The target was the aerobic respiration control sensor protein ArcB from bacteria.

Target sequence: MATVQLESILDLNTLEQYCSAIGAGTLLKSVVLFEQLMPEYVGSLVKANDVNDKDTLCAEAHKFKGAAGSVGLKRIQQFAQKLQHGEESSWEAEHNAWLAEIVEHAGSDLQQLKAFLEAKA

Starting minibinder sequence: MSEAGREEHRQHMKRFVKRIFPLLKFLIEAARTNLGKRQQVLDLMRTILPHFKKAVVEAGPTEESLAQIRYVEASIALYSQ

The predicted pose of the binder on its target:
Amino acid sequence: MATVQLESILDLNTLEQYCSAIGAGTLLKSVVLFEQLMPEYVGSLVKANDVNDKDTLCAEAHKFKGAAGSVGLKRIQQFAQKLQHGEESSWEAEHNAWLAEIVEHAGSDLQQLKAFLEAKA
Amino acid sequence: MSEAGREEHRQHMKRFVKRIFPLLKFLIEAARTNLGKRQQVLDLMRTILPHFKKAVVEAGPTEESLAQIRYVEASIALYSQ
Repeated sequence: MATVQLESILDLNTLEQYCSAIGAGTLLKSVVLFEQLMPEYVGSLVKANDVNDKDTLCAEAHKFKGAAGSVGLKRIQQFAQKLQHGEESSWEAEHNAWLAEIVEHAGSDLQQLKAFLEAKA
Repeated sequence: MSEAGREEHRQHMKRFVKRIFPLLKFLIEAARTNLGKRQQVLDLMRTILPHFKKAVVEAGPTEESLAQIRYVEASIALYSQ
């Protein structure tokens, strides 16, 4: 299995800027809140996809992209952005794979984010 | 500080305003939908808001960034009652 670099998983520049401005402790509290809400976000994506509700899937992906990006989860934010854009020609062929990436990596990426911030706190 | 240095600082603060506002939006939505976590969320927003305001001032306030401040303040007021 190829090793994925931290900078492709986390938005390091944004996280450093947050830590400098509001402190790693304050940011970690926001990340813990996101962790508590993440199952609802991911569950909403999966449910919308299971019932073939493209409009809901794209709308929920937009919300998840905003939340994930706000706490610096770069990899899952990027897949959520692709999933959001149902108007793109690749969407019909690729959206199941993009959702699968979110489902596969959201938990572990979040744990890496927490570890990164805990090391700074 | 040179004029180039001041302009670089303003651009840095503009990027920070663009990055931190989404975090505040996430917190506003969390306060709206999660009654059990609302006080925790409000405390975070109150902690972050002064830093956001400072960044807006240093970036050079715009119609958009001033509206963003008003939105965050109104949201805090709404969910504090």

All structures and binding outcomes described here were predicted, with no affinity measurements behind them.

The first variant combined L23M, F26L and A30T in binder helix 1 and scored far below the starting design. F26 had lain against target L33, F34, L37 and A67, whereas leucine reached only A67. M23 kept target Y18 and S70, and T30 met target L37. Losing the ring's broad hydrophobic contact was a plausible cause, although it was not tested alone.

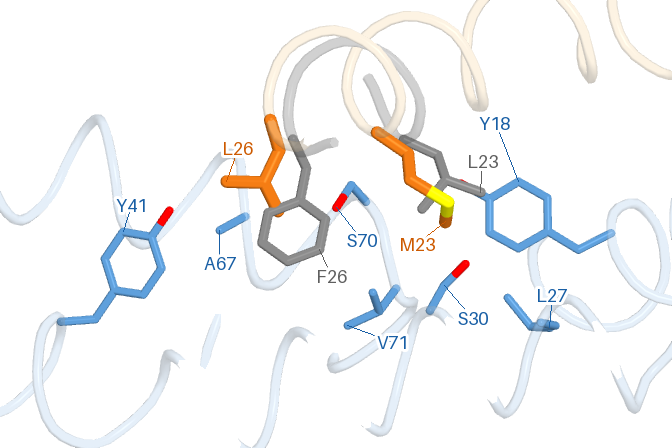
F26L and L23M near target Y18, A67 and S70, with old side chains gray, new ones orange and target residues blue. Only one of the repeated predictions is pictured each time, with dashes for its possible hydrogen bonds; the text follows the consensus of the predictions, so the two can differ.

Q40Y, in helix 2, scored above the start. Glutamine had made no lasting contact, while tyrosine rested against target K29 and hydrogen-bonded to its backbone, probably adding a useful attachment point. This variant became the working design, on which further mutations were built until another scored above it.

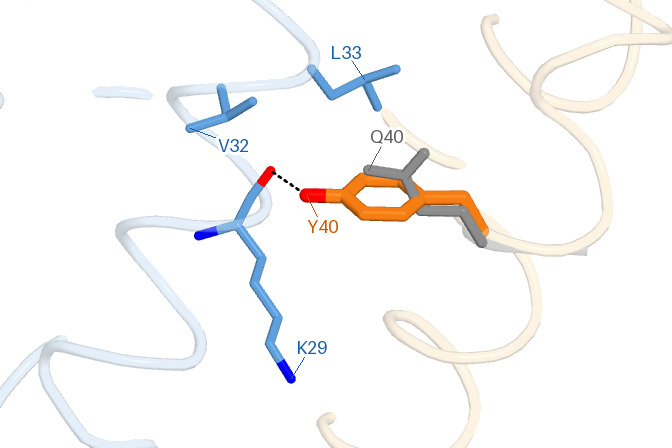
Q40Y beside target K29, V32 and L33.

R15N, in helix 1, scored level with the working design and was not kept. Both side chains only grazed target Q17, so there was apparently little to lose.

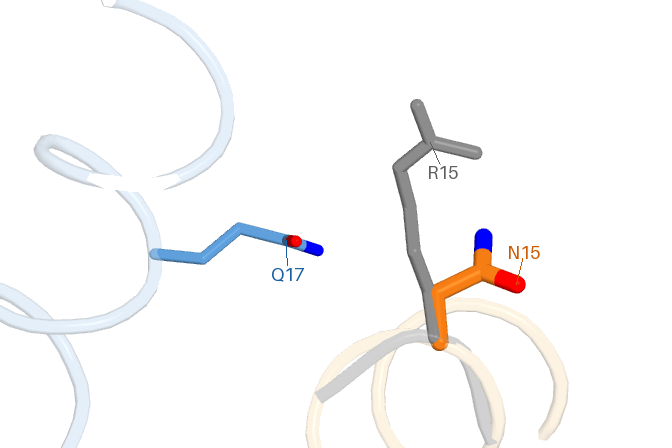
R15N beside target Q17.

R19Y and L23T in helix 1, with N34K in the loop, made the design far less likely to bind, by the model. Y19 lost arginine's hydrogen bonds to target T14 and Q17, and T23 exchanged packing against target S70 for a hydrogen bond to its backbone. K34 formed a salt bridge with target E40, but the new polar contacts did not rescue the combination.

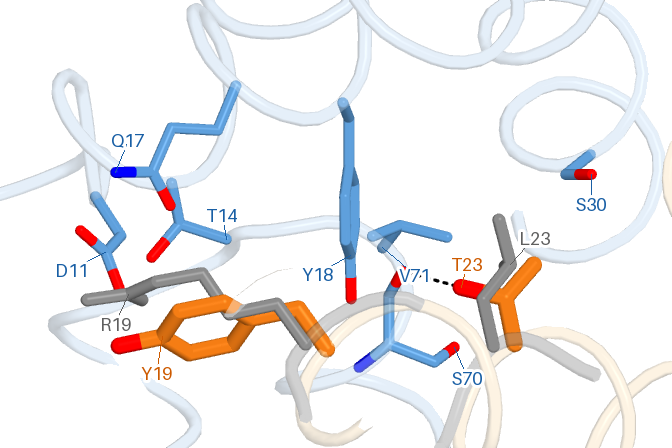
R19Y and L23T among target T14, Q17, Y18 and S70.

R19I scored above the working design and was carried forward. Isoleucine also gave up the hydrogen bonds to target T14 and Q17, but it fitted against both residues and Y18, preserving the bond from its own backbone to Y18. Binder R15 took over hydrogen bonding to T14 and Q17. A compact hydrophobic side chain seemed to suit the threonine methyl group and tyrosine ring of this patch.

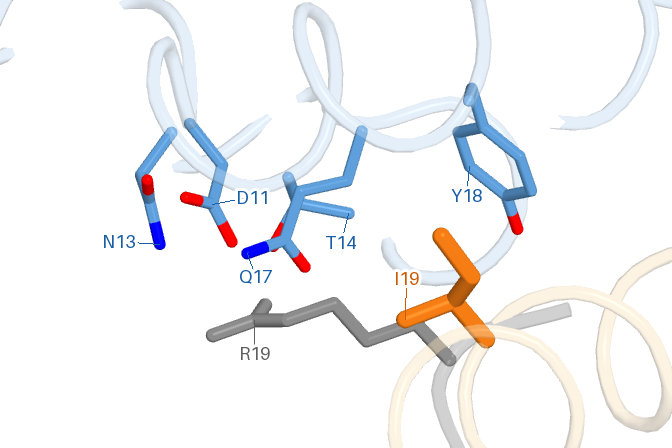
R19I with target T14, Q17 and Y18.

I20L in helix 1, with Y40Q and V41A in helix 2, gave a variant more likely to bind, by the model. L20 retained target A21 and I22 and added Y18. The restored Q40 traded the bond to target K29 for one to Q36 and contact with L33, from which the smaller A41 withdrew. Binder N34 also gained target L37. All three mutations entered the working design, and none could be credited separately.

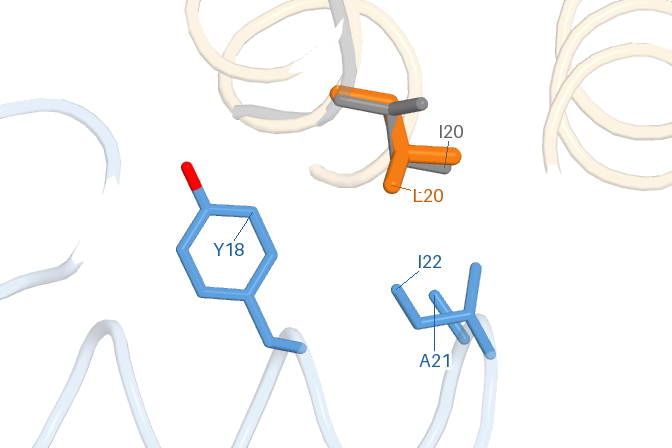
I20L with target Y18, A21 and I22.

L27I in helix 1, N34F in the loop and H51N in helix 2 left predicted binding about the same and were not adopted. I27 settled against target L33, and F34 reached E40 as well as L37. Like histidine, N51 touched target I22 and hydrogen-bonded to the backbone of A21, suggesting that either polar residue could serve there.

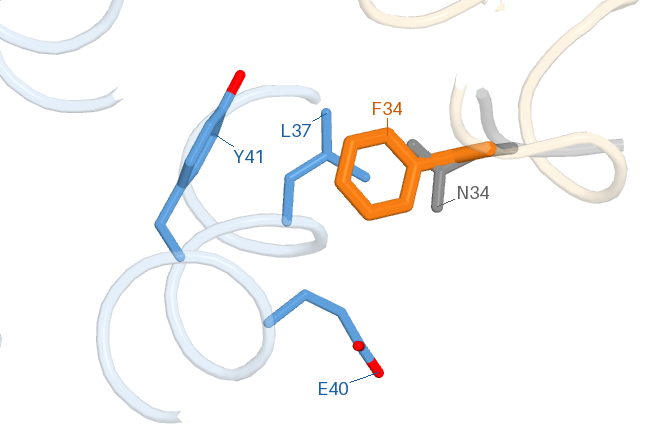
N34F near target L37, E40 and Y41.

The variant with I19V in helix 1 and L44F and I48Y in helix 2 scored far below the working design. The shorter V19 lost target Q17, and binder R15 lost its hydrogen bonds. F44 added target L33, while Y48 hydrogen-bonded to S30 and the T26 backbone. The larger rings may have gained these contacts at the expense of the fit along helix 1.

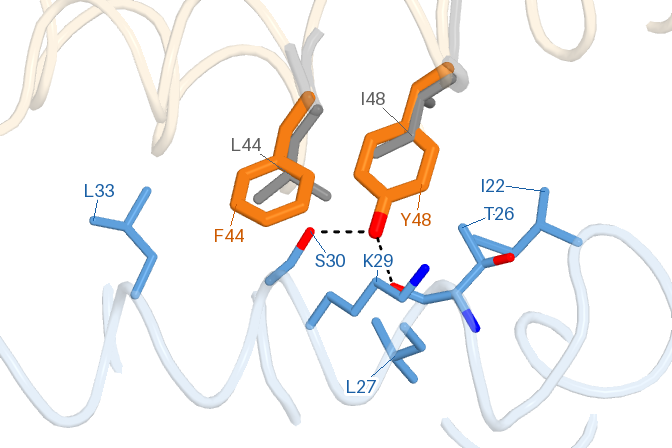
I48Y and L44F among target I22, T26, K29, S30 and L33.

F16Y and I19M in helix 1, combined with I48Y, scored below the working design. M19 preserved isoleucine's contacts, but Y16 lost target S20. Y48 again bonded to target T26 and S30, and binder R15 again lost its hydrogen bonds. The repetition cast suspicion on tyrosine at position 48 without isolating its effect.

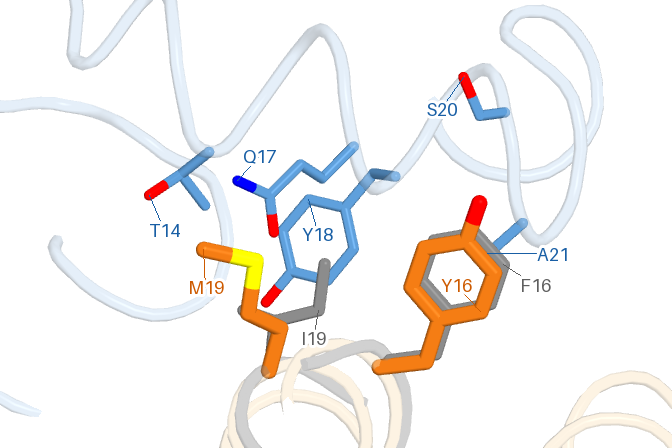
I19M and F16Y near target T14, Q17, Y18, S20 and A21.

With L20V, P22V and A30Y, all in helix 1, the design was much less likely to bind, by the model. V20 held target Y18 but lost A21 and I22. V22 gained target G66 and S70, and Y30 met L33 and L37 and hydrogen-bonded to Q36. Valine may have been too short at position 20, though the bulk added at position 30 could also have contributed.

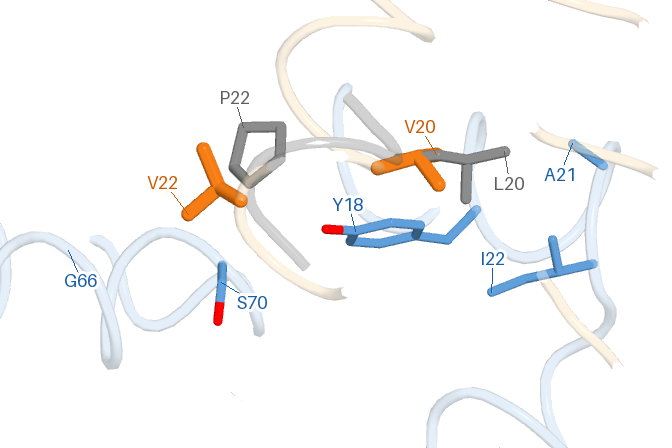
L20V and P22V with target Y18, A21, I22, G66 and S70.

R15E, L27V and I48S together scored far below the working design. E15 lost the hydrogen bonds to target T14 and Q17, and position 27 remained marginal. Isoleucine at position 48 had covered target I22 and T26, whereas serine merely brushed T26. A small polar residue was probably a poor replacement on that largely nonpolar surface.

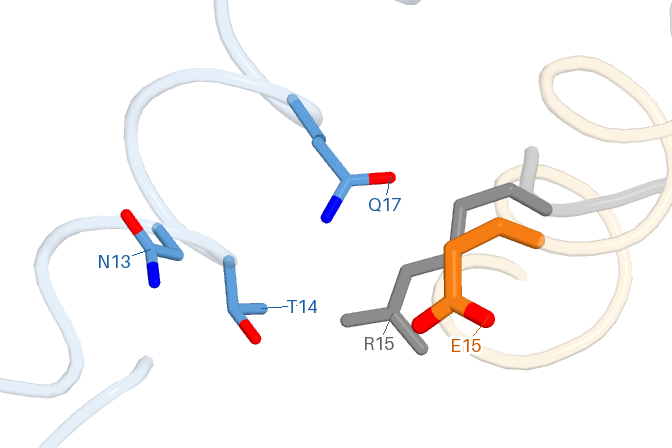
R15E beside target N13, T14 and Q17.

R15N, F16T and L44Q scored on a par with the working design, which was retained. N15 lost arginine's hydrogen bonds, and T16 drew away from target S20 and A21. Q44 stayed against target K29 and hydrogen-bonded to S30 and the T26 backbone. Either those bonds offset the losses, or positions 15 and 16 contributed little.

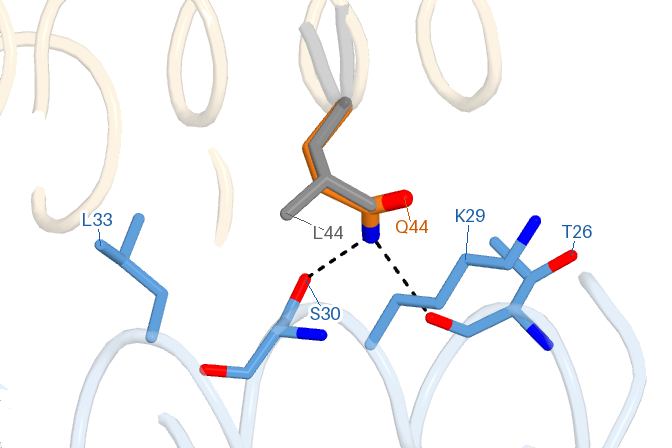
L44Q among target T26, K29, S30 and L33.

R15D, F16W and L27M made no appreciable difference to predicted binding and were set aside. W16 kept target S20 and A21, and M27 reached S30. D15 lost the bonds to target T14 and Q17, much as E15 had. Tolerance of an acid here pointed toward I48S as the likelier liability in the variant containing R15E.

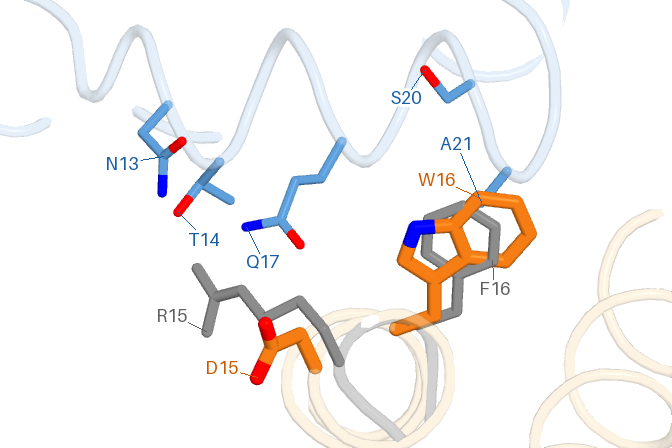
F16W and R15D near target T14, Q17, S20 and A21.

The combination of L23Y, F26S and Q40V scored far below the working design. L23 had contacted target Y18, F26 the hydrophobic patch around F34, and Q40 both L33 and Q36. The variant could not be placed reliably on the target, so no new contacts could be interpreted.

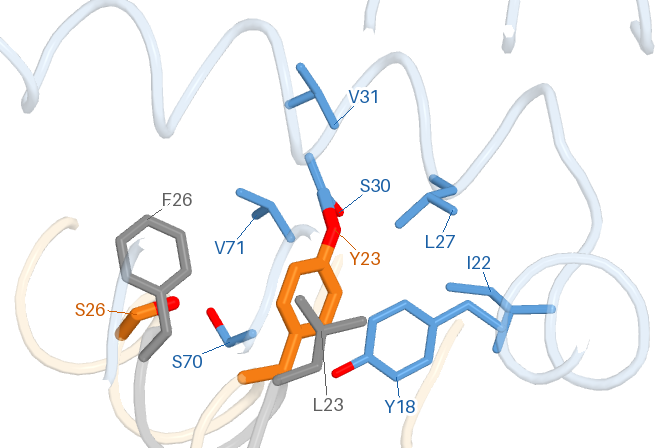
L23Y and F26S with target Y18, L27, S30, S70 and V71.

N34S in the loop, with A41L and H51L in helix 2, left the design less likely to bind, by the model. S34 largely lost target L37. L41 gained target L33, while binder F26 lost that contact and Q40 lost its bond to target Q36. L51 still touched target I22, but its nonpolar side chain could not hydrogen-bond to the A21 backbone. Any of these losses might have mattered.

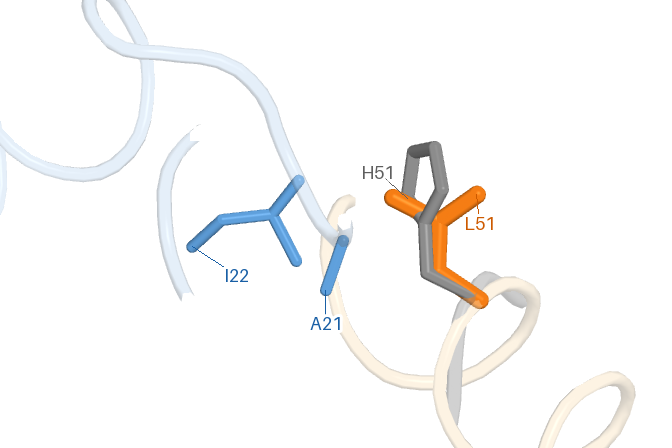
H51L beside target A21 and I22.

L20F alone scored below the working design. Phenylalanine met the same target residues as leucine, Y18, A21 and I22, but binder R15 lost target Q17 and binder F16 lost target S20. The ring seemed too bulky to fit without disturbing the neighboring turn of helix 1.

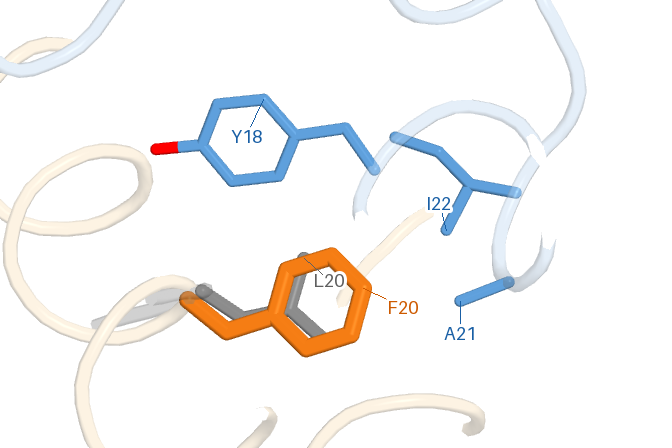
L20F with target Y18, A21 and I22.

By the model, L23Y on its own made binding far less likely. Tyrosine kept target Y18, added L27 and hydrogen-bonded to S30. However, binder R15 and I19 lost target T14, and F26 lost target L33. A large side chain here probably displaced helix 1, sacrificing contacts on both sides.

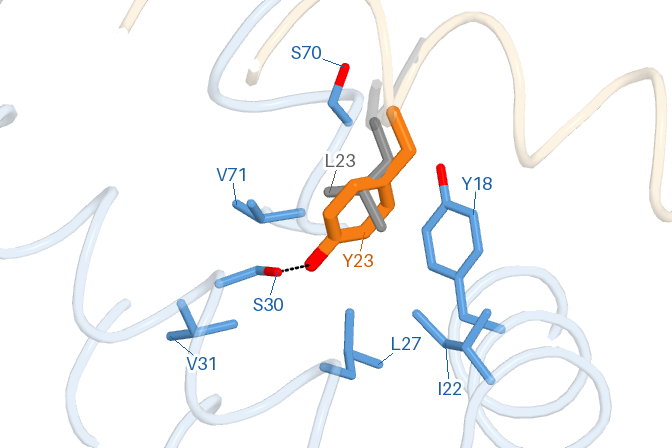
L23Y among target Y18, L27, S30 and S70.

F16Y alone scored about even with the working design and was not kept. Both rings lay against target S20 and A21, and the hydroxyl added no contact. This suggested that the earlier decline with F16Y had depended on I19M, I48Y or the combination.

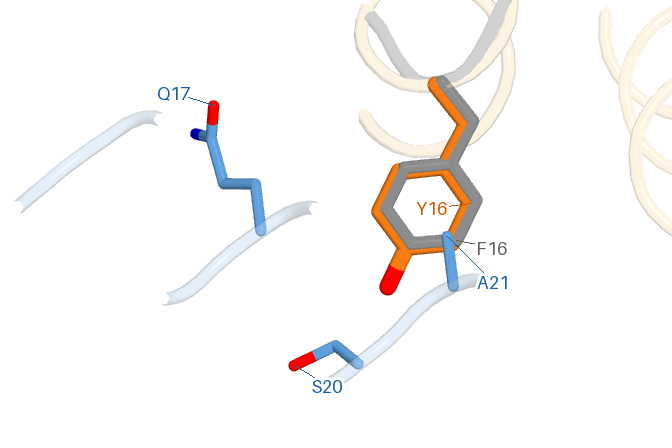
F16Y beside target Q17, S20 and A21.

P22V, in helix 1, left predicted binding essentially unchanged and was not adopted. Valine made fuller contact with target S70 than proline had, and binder F26 also reached S70. Meanwhile, I19 lost target T14 and F26 lost target L33, so gains and losses may have balanced.

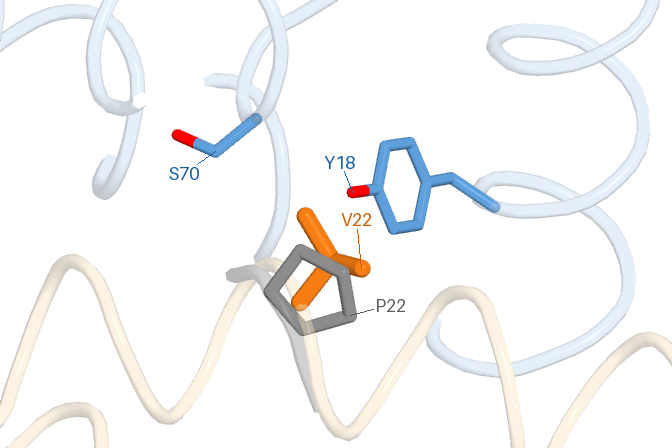
P22V near target Y18 and S70.

The best design overall carried R19I, I20L and V41A, with position 40 back at its original glutamine. It scored far above the start, and its interface was predicted with confidence.

Final sequence: MSEAGREEHRQHMKRFVKILFPLLKFLIEAARTNLGKRQQALDLMRTILPHFKKAVVEAGPTEESLAQIRYVEASIALYSQ

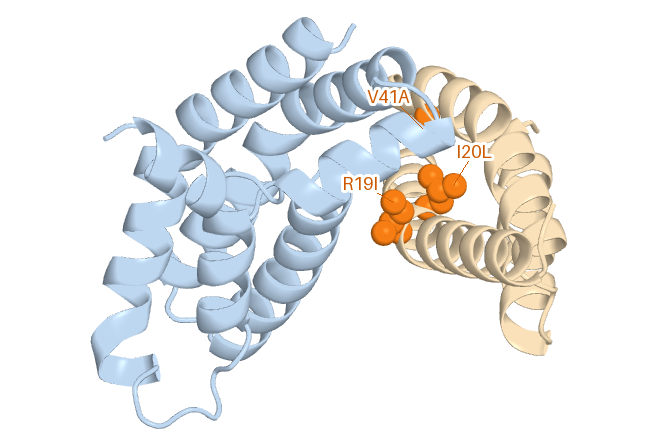
The whole final complex, with the target pale blue, the binder pale orange and side chains that differ from the start as orange spheres.

For ArcB, the predictions favored a closely fitted hydrophobic face on binder helix 1. This meant isoleucine at position 19 against target T14, Q17 and Y18, leucine at 20 across Y18, A21 and I22, leucine at 23 against Y18, and phenylalanine at 26 on L33, F34, L37 and A67. On helix 2, the preferred design placed K37 and Q40 at target L33 and Q36, I48 over target I22 and T26, and a hydrogen-bond donor at 51 by the target A21 backbone. Binder positions 15, 16, 22 and 27 tolerated substitutions, and position 44 accepted glutamine in one combination.

The clearest changes to avoid were phenylalanine at 20 and tyrosine at 23, each unfavorable alone. Shrinking 20 or 26, placing serine or tyrosine at 48, and removing the donor at 51 were also disfavored, though only alongside other mutations. Overall, the predictions favored side chains sized to fill their own sites while leaving neighboring contacts intact.